The target was a DUF736 domain-containing protein from Hyphomicrobiales.

Target sequence: MASTLATLSRTENGFRGTLSTLTIKAPIAVLENRTKKDGSDEPDFRVIATKNGFEVGAAWTRTTKTSGKEYISVSLTAPEFGKIFANIAQAPGGKEDEYVMIWNPGEN

Starting nanobody (VHH): EVQLVESGGGVVQPGGSLRLSCAASGFSVRFIGLYWYRQAAGIERELIASISSFGKTRYVDSVKGRFTISRDNSENTMYLQMNSLRAEDTGLYYCARLRDELARSGDDDDGAYLYWGQGTLVTVSS

Here is the predicted structure of the unmutated complex.
């Protein structure tokens, strides 16, 4: 079962919400990397802890193998937890602009 | 309820232009990916243009450079500006949105469930 790491709302520049784990509750922003050049390996978004400006991670828009539908992969890195991987997905049963960051513990 | 209503289709000469509209109700176009498909007689619908929730546009090669997709958040409407029209552009044009904006992962192809409009007919004839 995947765990929800953050609840997010869509903004003009990406997403904003709260990273919530067993021991962490921190406001974050997922900010579009507006300087990214086409074809670059740079992340599409940076993940910032908004209280202190700490860059806690990055995200990339990717496409599914079969239909080419978009999904967003997230990498979070901080001394408190090391490195974890997650995805941003639509919040279940919520409004269209409500999202969640889902931790998928497993091979990734 | 989610509704999409296309308009702006009609009869036009080769080389002409049309602007299609897709009026949305029941949701905001502001933060959602939107799509234009077309269907010629006897052929399955084909995706021709899209605009992502972050504003990134994509086009199939056959329309690239001639068609421009855009959205107007204040009117809750998507547009398709079609220039330099050709006979092969004749068909029924549909706008669409995905039920779920994002897949959960690279392997989670949840079936691209689409909400569709009714279509607007474009005829390019000499």

Every structure, gain, loss and neutral result below was computed, not measured.

The first step, Phe54Trp in the binder's CDR2, was predicted to be harmful. Phe54 had nestled against target residues Arg10, Gly14, Phe15 and Phe45. The tryptophan variant could not be placed reliably on the target, so its contacts were unknown; the larger ring may have been too bulky for this patch.

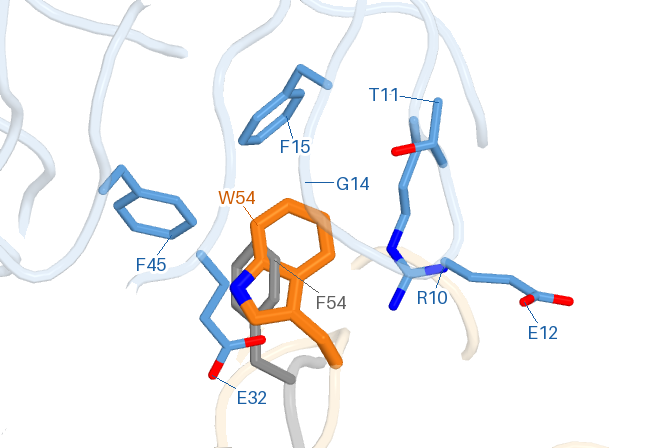
Phe54Trp, with the old side chain in gray, the new one in orange and target residues, including Arg10, Gly14, Phe15 and Phe45, in blue. Here and below, any dashes link polar atoms that lie close in one sampled model; the text goes by what most predictions agree on, which may be fewer bonds.

Asp100Glu, in CDR3, was expected to make little difference and was not kept. Both residues hydrogen-bonded to target Lys69 through their backbone, an interaction that presumably did not depend on side-chain length.

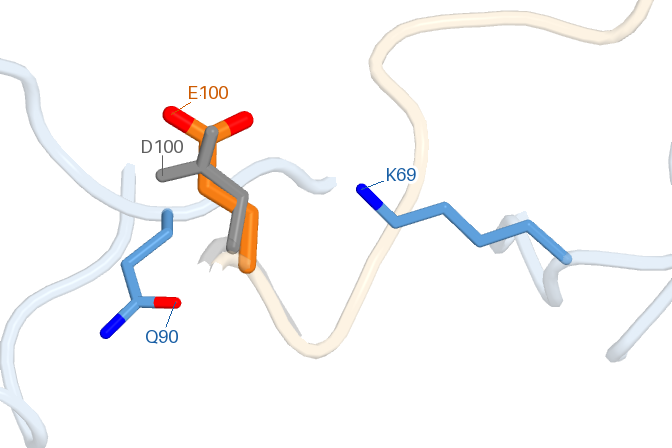
Asp100Glu beside target Lys69 and Gln90.

Ser52Leu, in CDR2, was expected to help, and this variant replaced the starting design as the parent. Serine had only grazed target Glu70, whereas leucine packed against both Thr61 and Glu70, probably filling space beside their nonpolar atoms. New hydrogen bonds linked binder Phe31 to target Arg10, and binder Tyr35 and Ser53 to target Glu70. Some contacts were lost, including the salt bridge from binder Arg97 to target Glu96, so the benefit may have reflected a wider settling of the interface.

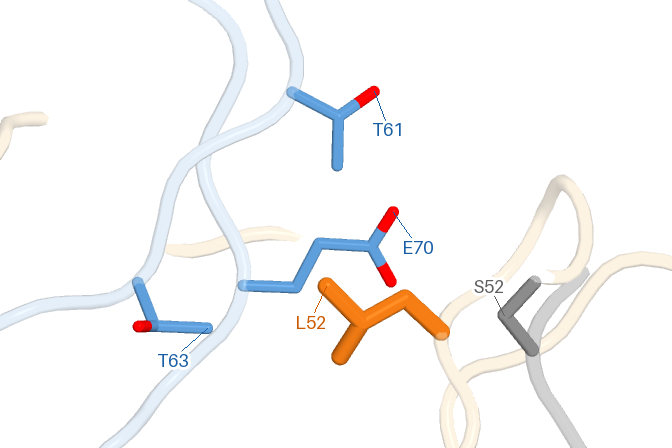
Ser52Leu with target Thr61, Thr63 and Glu70.

The next step, Lys56Arg in CDR2, gave a predicted loss. Either side chain formed a salt bridge with target Asp44 while lying near the positive charge of target Lys36, so the local contacts did not explain the result. The backbone of binder Ser53 did lose its hydrogen bond to target Arg10, suggesting that the larger arginine disturbed the loop.

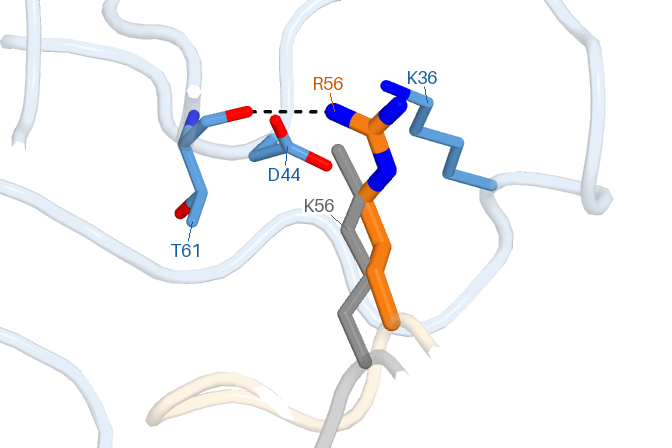
Lys56Arg among target Lys36, Asp44 and Thr61.

With Phe54Asp in CDR2, the nanobody was expected to be a much weaker binder. The ring that had rested on target Arg10, Gly14, Phe15 and Phe45 was gone, and no dependable model of the complex emerged. A short, charged side chain was probably a poor partner for this partly aromatic surface. Together with the tryptophan result, this suggested that both size and hydrophobicity mattered here.

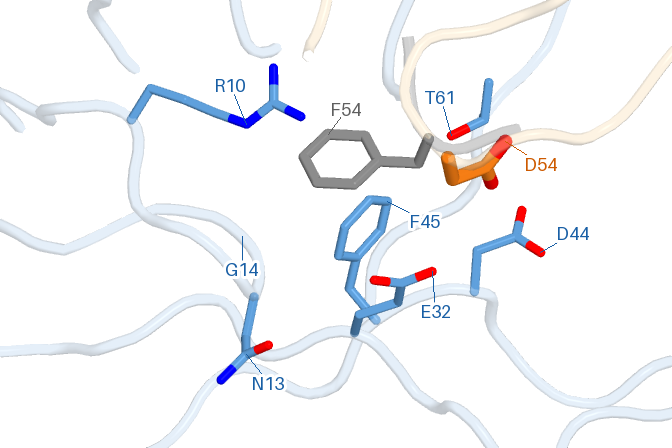
Phe54Asp laid onto the parent's pose, with target residues including Arg10, Glu32, Asp44 and Phe45.

Asp110Glu, in CDR3, was predicted to be harmless but brought no advantage. Although Asp110 had formed a salt bridge with target Lys69 in the starting design, neither acid held a consistent target contact in this comparison, which may explain the tolerance.

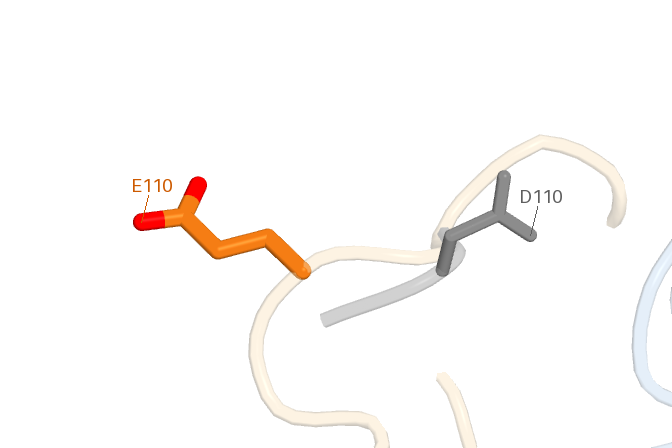
Asp110Glu, with the parent laid onto the variant's pose and no target residue near enough to draw.

Arg58Lys, in CDR2, was expected neither to help nor to hurt, and the parent stayed the same. Lysine leaned on target Thr63 as arginine had, preserving both the positive charge and the packing.

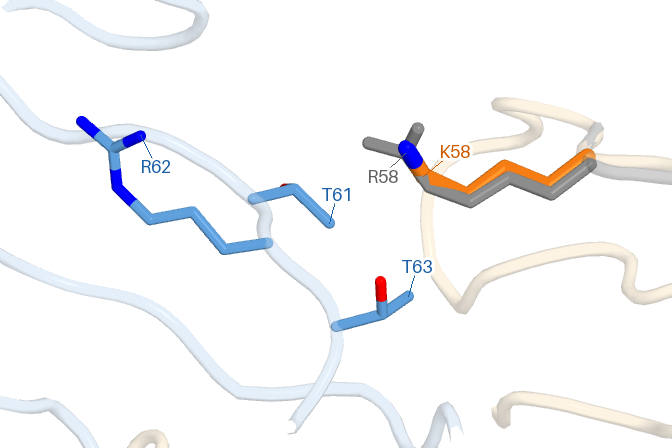
Arg58Lys alongside target Thr61, Arg62 and Thr63.

Leu98Phe, in CDR3, produced a large predicted gain and was carried forward. Leucine had packed against target Lys69; phenylalanine kept that contact and also reached Ser67 in the adjoining target loop. The broad ring plausibly covered this surface, including the lysine's hydrocarbon stem, more fully. The backbone of binder Asp100 also recovered its hydrogen bond to target Lys69, and binder Glu101 no longer sat close to the like charge of target Asp97.

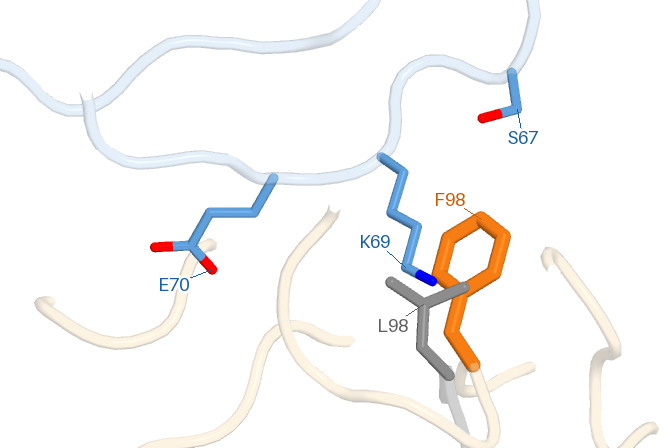
Leu98Phe with target Ser67, Lys69 and Glu70.

Arg104Thr, also in CDR3, was predicted to be neutral and was not adopted. The hydrogen bond from this position to target Asn87 came from the main chain, and threonine made it just as arginine had.

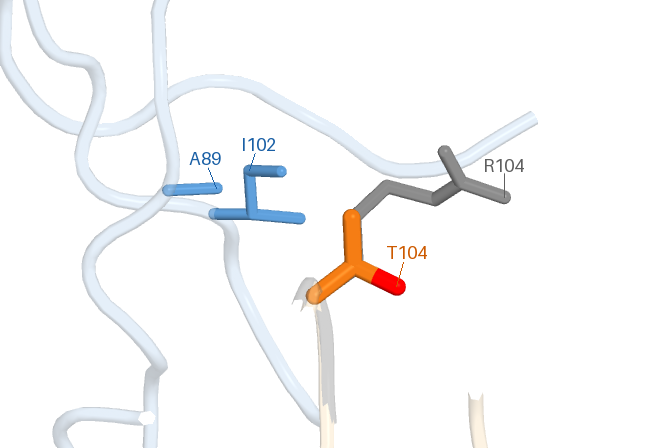
Arg104Thr near target Ala89 and Ile102.

The CDR3 mutation Glu101Asn was predicted to be helpful and became part of the parent. Asparagine retained the backbone hydrogen bond to target Gln90 and the hydrogen bond to target Tyr99, though it no longer packed on that tyrosine. Elsewhere, binder Arg97 regained its salt bridge with target Glu96 and binder Asp100 settled against target Gln90, while binder Leu52 lost contact with target Thr61. A shorter, uncharged polar group may have suited this acidic stretch of the target and let neighbouring residues engage.

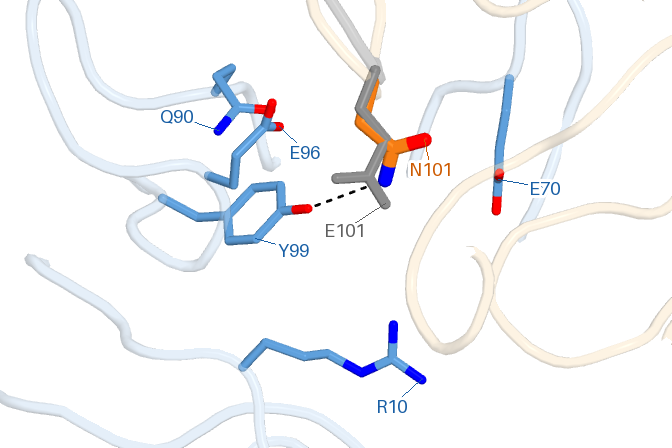
Glu101Asn with target residues including Gln90, Glu96 and Tyr99.

Arg58Gln, in CDR2, left predicted binding about where it was, so arginine stayed. Glutamine kept the hydrogen bond that arginine made to target Thr63 in this parent, but not the packing. The positive charge appeared dispensable.

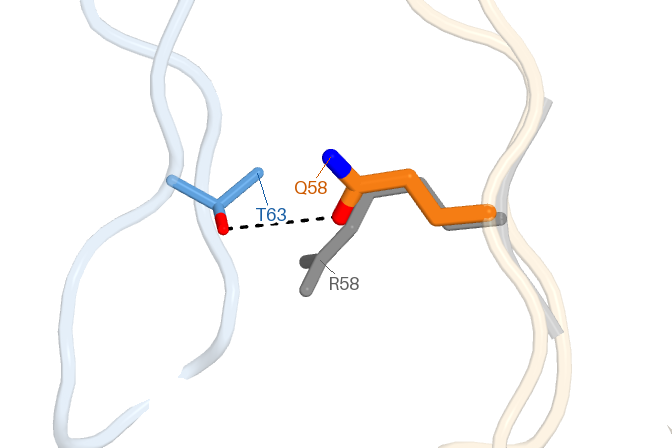
Arg58Gln next to target Thr63.

Leu52Ala, in CDR2, was expected to hurt. Leucine by then lay against target Thr63 and Glu70, and alanine reached only Glu70. Binder Phe31 also lost its backbone hydrogen bond to target Arg10, and binder Asp100 its packing on target Gln90. New hydrogen bonds from binder Arg58 and Gly106 apparently did not compensate. Like the earlier comparison with serine, this pointed to a benefit from nonpolar bulk at position 52.

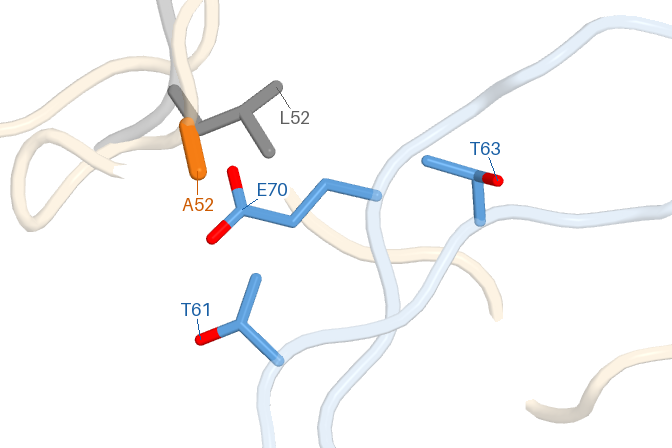
Leu52Ala with target Thr61, Thr63 and Glu70.

The step to Arg58Thr in CDR2 was predicted to be harmless, without displacing the parent. Threonine only brushed target Thr63, giving up arginine's hydrogen bond and packing. Meanwhile, binder Lys56 gained a hydrogen bond to the backbone of target Thr61 and was no longer close to target Lys36. Either these shifts offset the loss, or the contact with Thr63 had contributed little.

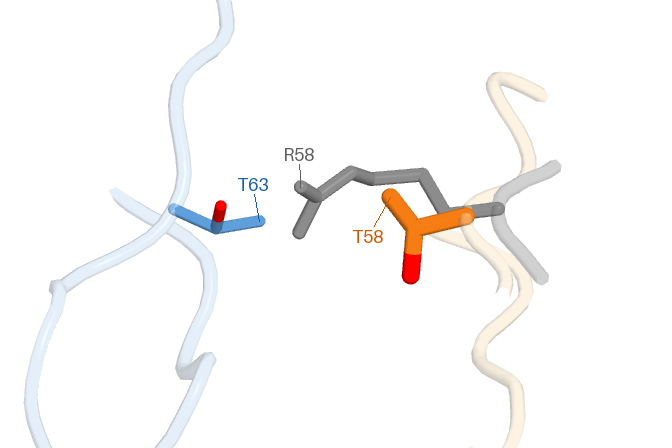
Arg58Thr beside target Thr63.

Phe31Leu, in CDR1, brought neither a predicted gain nor a loss and was set aside. Leucine reproduced both the packing against target Arg10 and the backbone hydrogen bond to it, so an aromatic ring did not seem necessary here.

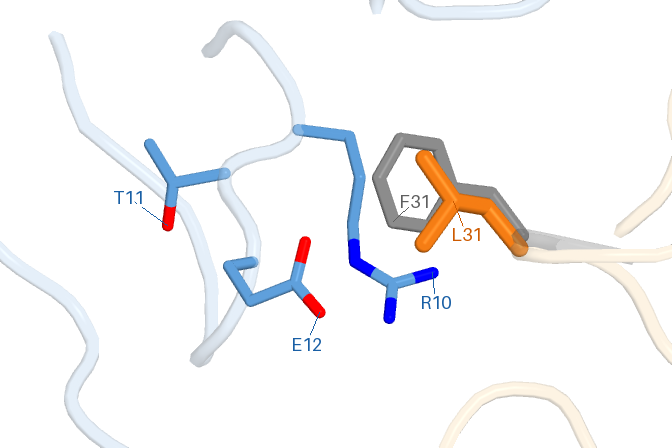
Phe31Leu with target Arg10, Thr11 and Glu12.

Tyr35Lys, in CDR1, was predicted to be very harmful. Tyrosine had hydrogen-bonded to the backbone of target Glu70, whereas lysine made only glancing contact with target Gly68. Packing was also lost between binder Leu52 and target Thr63, and between binder Asp100 and target Gln90. Besides removing the bond, the mutation may have left a charge at the interface without a partner.

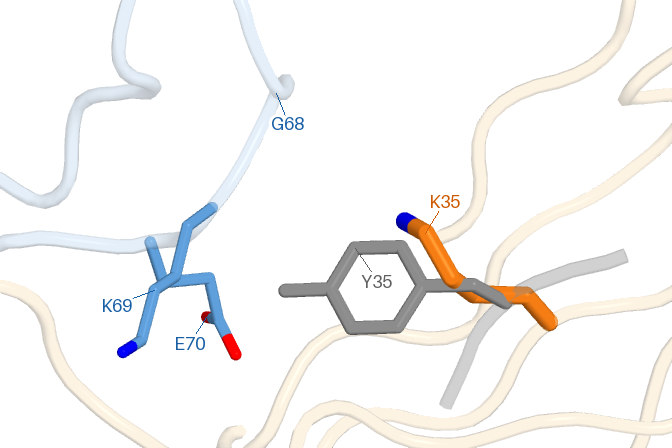
Tyr35Lys near target Gly68, Lys69 and Glu70.

The Tyr35Asn variant was expected to be a weaker binder than the parent, which kept its tyrosine. Asparagine made no lasting target contact, probably being too short to reach the backbone of target Glu70, although binder Phe98 gained packing on target Gly68. The penalty was smaller than with lysine, consistent with losing the same bond without adding a charge.

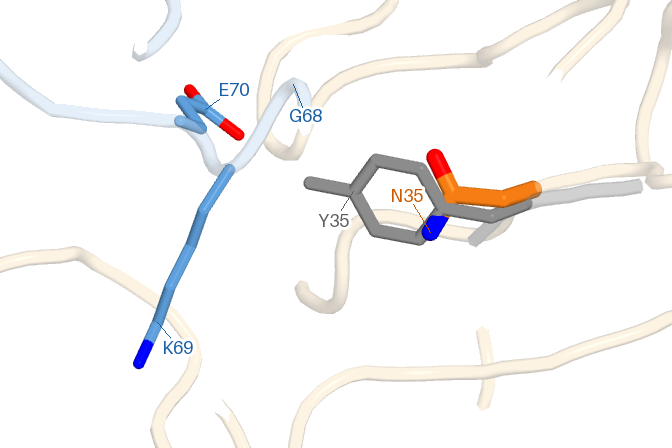
Tyr35Asn near target Gly68, Lys69 and Glu70.

Arg104Thr, tried in CDR3 of the parent that now carried Asn101, was again predicted to be neutral and was not kept. The backbone hydrogen bond to target Asn87 persisted. Threonine added packing on target Ala89, and binder Gly106 formed a main-chain hydrogen bond with target Lys65, but these extra contacts brought no clear benefit.

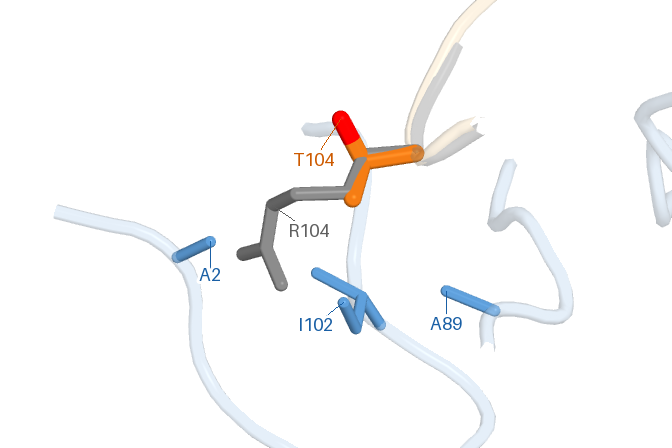
Arg104Thr with target Ala2, Ala89 and Ile102.

The best design overall was Ser52Leu+Leu98Phe+Glu101Asn. Its interface was modelled with confidence, and it was expected to be a much stronger binder than the starting nanobody.

Final sequence: EVQLVESGGGVVQPGGSLRLSCAASGFSVRFIGLYWYRQAAGIERELIASILSFGKTRYVDSVKGRFTISRDNSENTMYLQMNSLRAEDTGLYYCARFRDNLARSGDDDDGAYLYWGQGTLVTVSS

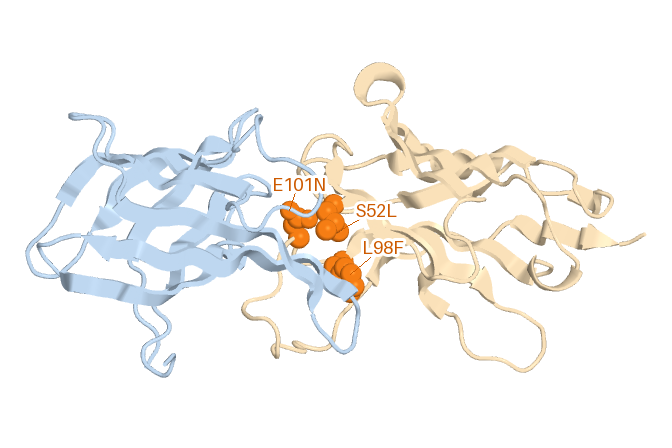
The final complex, with the target in pale blue, the binder in pale orange and the side chains of Ser52Leu+Leu98Phe+Glu101Asn as orange spheres.

Against this target, the predictions favored well-fitted hydrophobic side chains on the binder: Phe54 on the patch around target Phe15 and Phe45, Leu52 against target Thr63 and Glu70, and Phe98 over target Ser67 and Lys69. Among the binder's polar contacts, they favored Tyr35 reaching the backbone of target Glu70, an uncharged Asn101 bonding to target Tyr99, and lysine over arginine at position 56, opposite target Asp44. The modelled interface also included binder Leu102 against target Glu70, Ile72, Ile88 and Tyr99, a main-chain bond from binder Ala103 to target Glu70, and salt bridges from binder Arg30 and Arg97 to target Glu12 and Glu96, though these binder positions were never varied.

Binder positions 31, 58, 100, 104 and 110 tolerated the substitutions tried, often where the contact ran through the backbone. The predictions argued against enlarging or charging the side chain at position 54, placing a small residue at 52, and exchanging the tyrosine at 35 for a short polar or positively charged residue.